# Fitting a minibinder around a target tryptophan

A tryptophan flanked by arginines marks this site on the target, a Mn-dependent transcriptional regulator from Methanopyri. A 91-residue minibinder lays its third helix across it. All structures and binding changes here are computed predictions, not observations.

Target: MVRRTSEEISERMEDYLEALYLLSRRGSGRHVRISELSEYLEVSKPTALEMIRKLADRGLVEYERGLVKLTEKGREIGKEVWDRHREIASFLRFLGVDPKIAERDACAIEHSLHPQSFRRLRKLFHLLKEATGEPTVREILDKVRGEEGDSDGVRHRS

Starting binder: QSRRERILRRLAESLKEAVERGEEIDAQILEEFLAELENAPEPPSEDLEEADDLIHSYIHWFARRGEDQMSREEVQEMYSLIEEVLERLSQ

Edited residues are always the binder's, and the partners they touch are the target's. Each mutant is made from the best design so far, and its edits carry forward only if it does better.

## Helix 3 and its flanks

Problem: Binder H56, on helix 3, rests against target W82 and R86 and hydrogen-bonds to E103, while L81, on helix 4, grazes R25. How does H56A/L81V stack up against the starting design?

Solution: It is predicted to fall behind. Alanine touches only R86, and V81 has no lasting partner. Losing histidine's ring and hydrogen bond is a plausible cause.

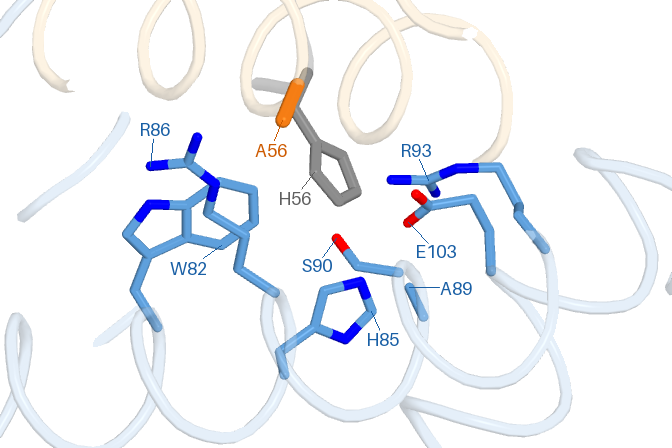
H56A near target W82, R86 and E103, with the old side chain gray, the new one orange and target residues blue. Dashes in these pictures mark polar contacts in a single prediction; the text counts only contacts that most of the models share.

Problem: On helix 3, D53 forms salt bridges with target R25 and R86 and hydrogen-bonds to W82, while R64 lies against Y40 and bonds to its backbone. E74, on helix 4, brushes R26. Does D53L/R64Q/E74A gain or lose affinity?

Solution: It loses a great deal of predicted affinity and cannot be placed reliably on the target. Leucine cannot pair with the arginines, which may contribute.

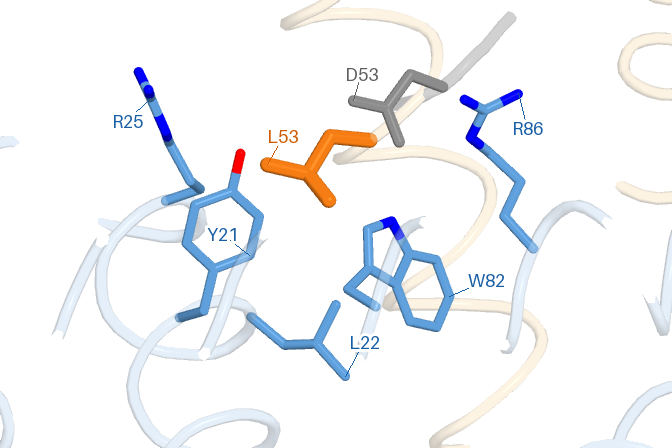
D53L beside target R25, W82 and R86.

Problem: E31, on helix 2, touches target P99 and pairs with K100, while H56 meets W82, R86 and E103. How does E31L/H56Q affect recognition?

Solution: Modelled recognition suffers badly, and no dependable binding arrangement emerges. Removing a charge pair and a ring together may be too costly.

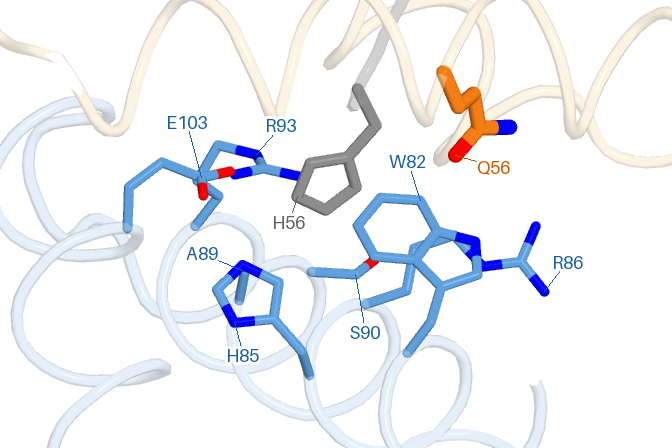
H56Q among target W82, R86 and E103.

Problem: H56F/W61Q replaces both the histidine bonded to target E103 and a helix 3 tryptophan lying against R26 and Y40. Is it likely to harm binding?

Solution: Yes, harm is predicted. F56 touches W82, R86, A89 and R93, and Q61 hydrogen-bonds to R26, but binder E77 loses its R26 salt bridge. Phenylalanine cannot bond to E103, and wider packing may not compensate.

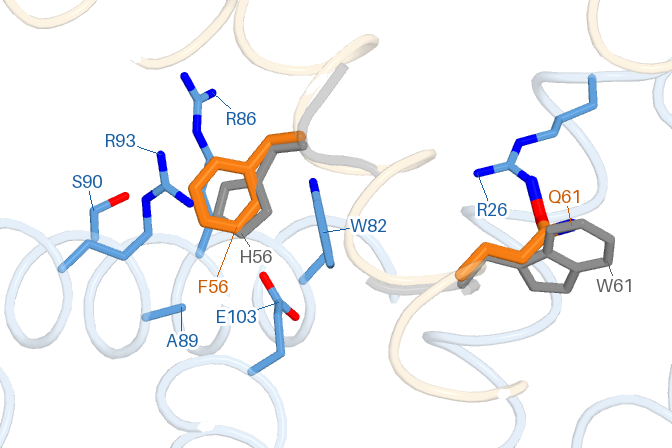
H56F/W61Q with target R26, W82, R86 and E103.

## Helix 2 and neighbouring helix 3

Problem: E31 meets target P99 and K100, and L54, on helix 3, skims R25. Is E31P/L54H bad news for binding?

Solution: It is predicted to be neither good nor bad, so the starting design stays. Proline keeps the P99 contact without the K100 salt bridge, and H54 still only skims R25. That bridge appears dispensable here.

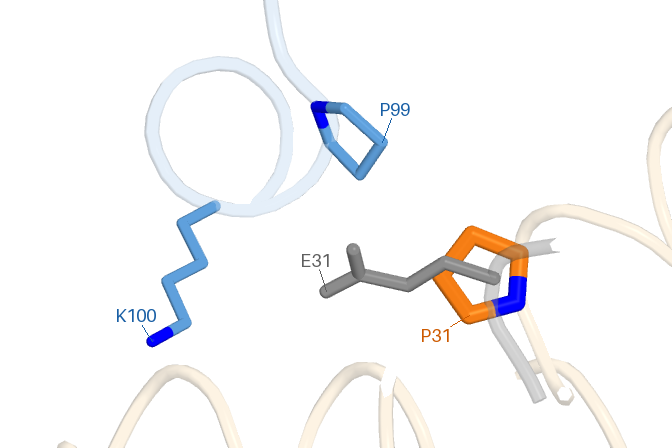
E31P beside target P99 and K100.

Problem: E38, on helix 2, pairs with target R93, and S57, on helix 3, sits against W82. If built, would E38M/S57Q beat the best design so far?

Solution: Probably not, as it is expected to fall short. M38 lies against R93 and F94, and Q57 against L22 and W82. The added packing may not repay the lost salt bridge and the lost bond from binder H56 to target E103.

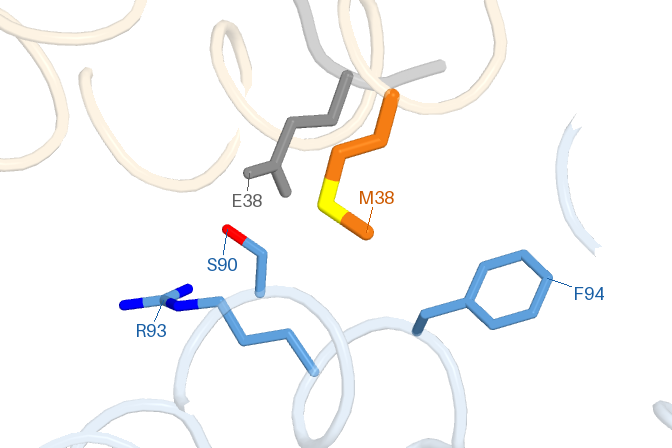
E38M near target S90, R93 and F94.

## Along the target's arginines

Problem: D53 bridges target R25 and R86, H56 bonds to E103, and R64 holds the Y40 backbone. How does D53E/H56N/R64M compare with the best design so far?

Solution: It trails in predicted binding. E53 keeps both bridges and bonds to Y21, but sits near negatively charged target D83. N56 bonds to R93 instead of E103, and M64 leaves Y40 for E103 and C107. The displaced hydrogen bonds could explain the decline.

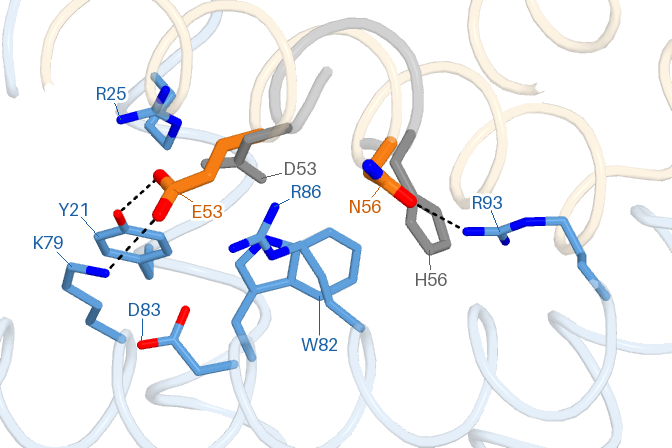
D53E/H56N with target Y21, R25, D83, R86 and R93.

Problem: A63, on helix 3, touches target E103. On helix 4, E74 brushes R26, while E77 pairs with R26 and bonds to the G27 backbone. Does A63E/E74D/E77W raise or lower affinity?

Solution: Computed affinity drops. D74 takes over the R26 salt bridge, W77 rests on R25 and R26, and E63 meets K100 and E103. Placing an acid against E103, or losing the backbone bond, may be responsible.

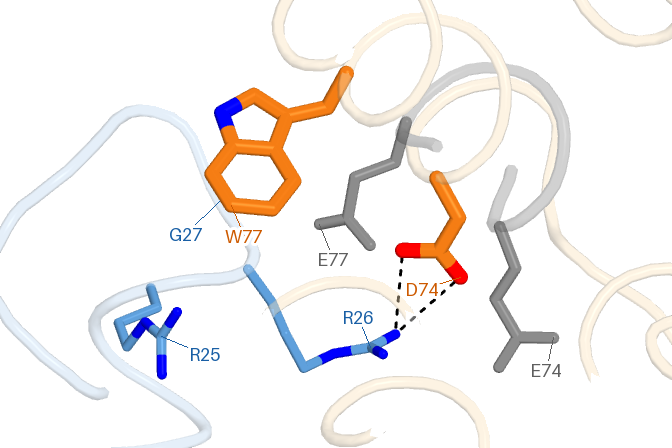
E74D/E77W beside target R25, R26 and G27.

Problem: E49, on helix 3, and E67, in a loop, have no stable partners, while R65, on helix 3, just reaches target E39. What does E49D/R65Q/E67R do to recognition?

Solution: Predicted recognition improves, and this mutant becomes the best design so far. D49 forms a salt bridge with R86, while Q65 and R67 make no lasting contact. The new charge pair is a plausible reason, though no edit is tested alone.

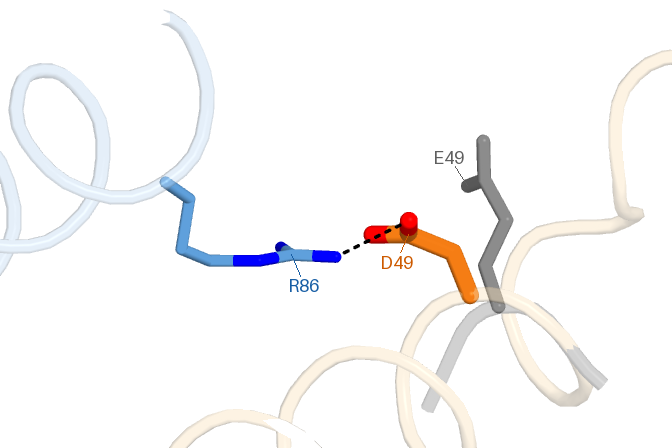
E49D beside target R86.

Problem: H56 and S57 both lean on target W82, and L81 grazes R25. Is H56Y/S57W/L81N likely to hurt binding?

Solution: Yes, the predicted harm is large. Y56 keeps the E103 bond and spreads to H85, A89 and R93, W57 adds L22 and R26, and N81 has no regular partner. Binder E31 and A63 lose their packing, and E74 loses a salt bridge to target R26, suggesting that the bulky rings disturb the fit elsewhere.

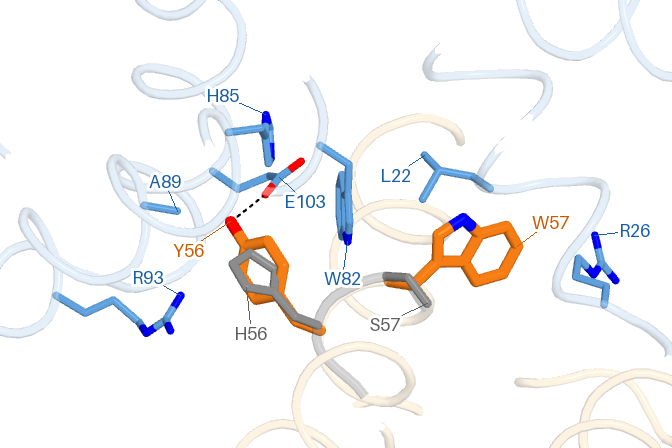
H56Y/S57W among target L22, R26, W82 and E103.

## Helices 3 and 4 near target R26 and Y40

Problem: D52, on helix 3, scarcely reaches target R86, and W61 lies against R26 and Y40. Is D52Q/W61H bad news for binding?

Solution: No, the prediction is good news, and both edits carry forward. H61 keeps both partners and adds a hydrogen bond to R26, while Q52 has no stable contact. Binder Q65 now bonds to the backbone of target E39 and Y40, although binder D49 loses its bridge and H60 and R64 lose their bonds to Y40. A smaller, polar ring may let this end of the helix settle better.

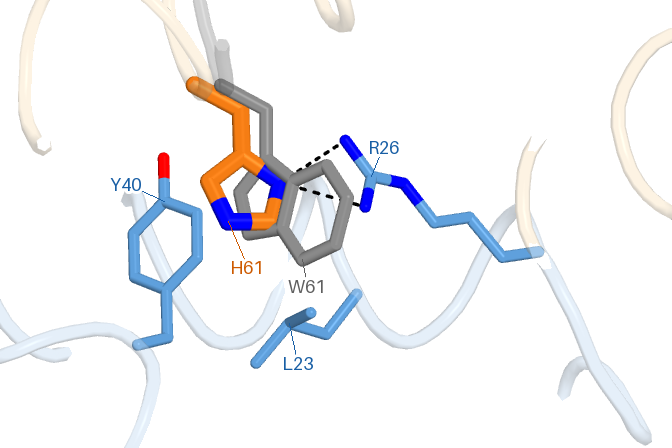
W61H near target L23, R26 and Y40.

Problem: Q28, on helix 2, has no regular partner, I59, on helix 3, touches target E103, and E77 rests on R26. Would Q28E/I59V/E77D, once made, outdo the best design so far?

Solution: Probably not, since modelled binding is weaker. E28 finds no partner, V59 hardly reaches E103, D77 lets go of R26, and binder Q65 loses its backbone bonds. The shortened side chains may lack the necessary reach.

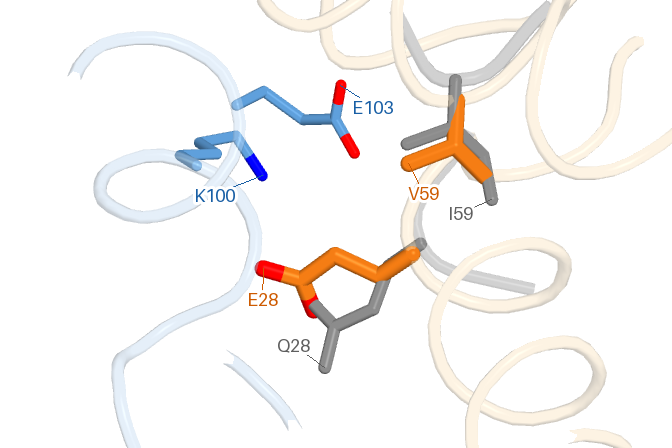
Q28E/I59V with target K100 and E103.

Problem: Of the helix 4 glutamates E73, E74 and E77, only E77 consistently touches the target, at R26. Where does E73R/E74D/E77D stand against the best design so far?

Solution: Behind it, by prediction. None of the new residues holds a contact. Aspartate again seems too short at position 77, though the contacts reveal nothing about the other edits.

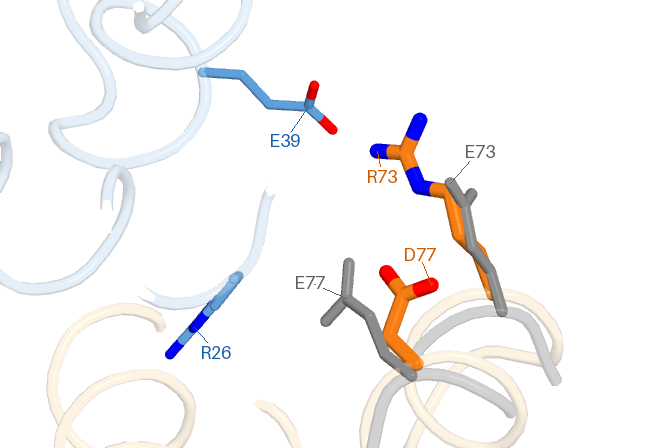
E73R/E77D with target R26 and E39.

## Helix 3 near target R25 and W82

Problem: D53 engages target R25, W82 and R86, while Q65 bonds to the backbone of E39 and Y40 and touches E42. Does D53Y/Q65R gain or lose affinity?

Solution: It is predicted to lose affinity. Y53 merely rests on R86, R65 pairs with E42, and binder H61 parts from target R26. The new salt bridge probably cannot replace the polar contacts given up.

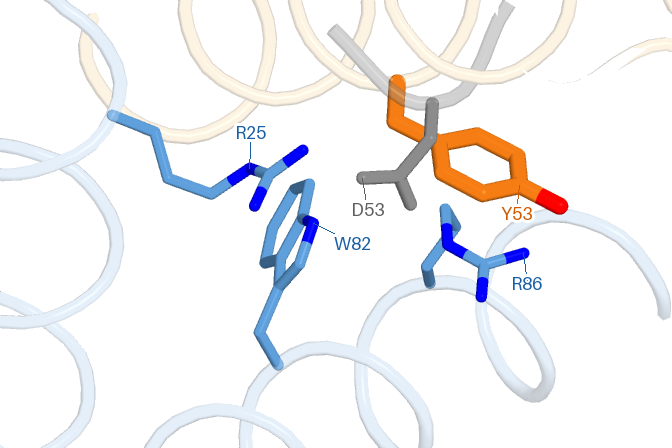
D53Y beside target R25, W82 and R86.

Problem: D53 pairs with target R25 and R86, H56 bonds to E103, and R64 leans on Y40. How does D53W/H56S/R64M change recognition?

Solution: Computed recognition suffers greatly. W53 covers Y21, L22, R25, W82 and R86 without salt bridges, S56 keeps only W82, and M64 brushes C107. Bulk appears to be a poor substitute for matched charges and hydrogen bonds.

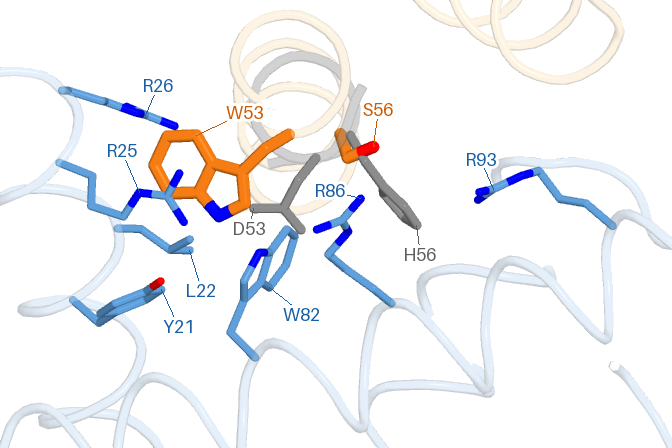
D53W/H56S among target Y21, R25, W82 and R86.

## The whole interface

The best design overall carries E49D/D52Q/W61H/R65Q/E67R and is predicted to bind far better than the start, with a confidently modelled interface.

Final binder: QSRRERILRRLAESLKEAVERGEEIDAQILEEFLAELENAPEPPSEDLDEAQDLIHSYIHHFARQGRDQMSREEVQEMYSLIEEVLERLSQ

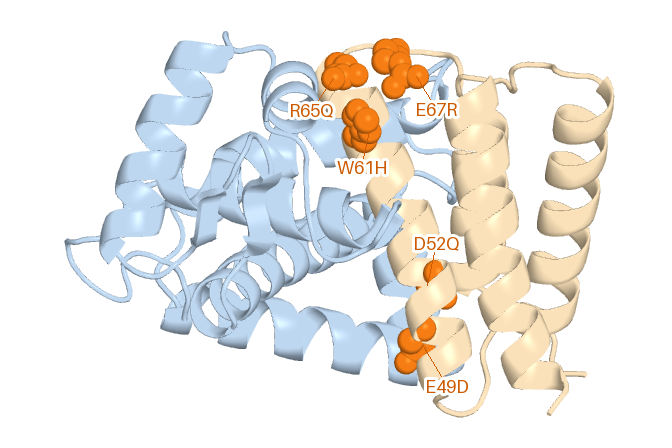
The final complex, with the target pale blue, the binder pale orange and side chains that differ from the start as orange spheres.

The predictions favor a polar helix 3 laid across target W82, although grouped edits leave individual contributions uncertain. Binder position 53 suits an aspartate that pairs with target R25 and R86. Histidines at 56 and 60 combine packing against W82 with hydrogen bonds to E103, though 60 is never varied. A small serine suits 57, histidine at 61 meets target R26 and Y40, and glutamine at 65 bonds to the target backbone. Around these, the favored designs keep binder E38 paired with target R93, and keep I59, R64 and E77 within reach of target E103, Y40 and R26, respectively.

The predictions argue against replacing binder D53 or H56, enlarging S57, shortening E77, or trading the central salt bridges and hydrogen bonds for hydrophobic bulk.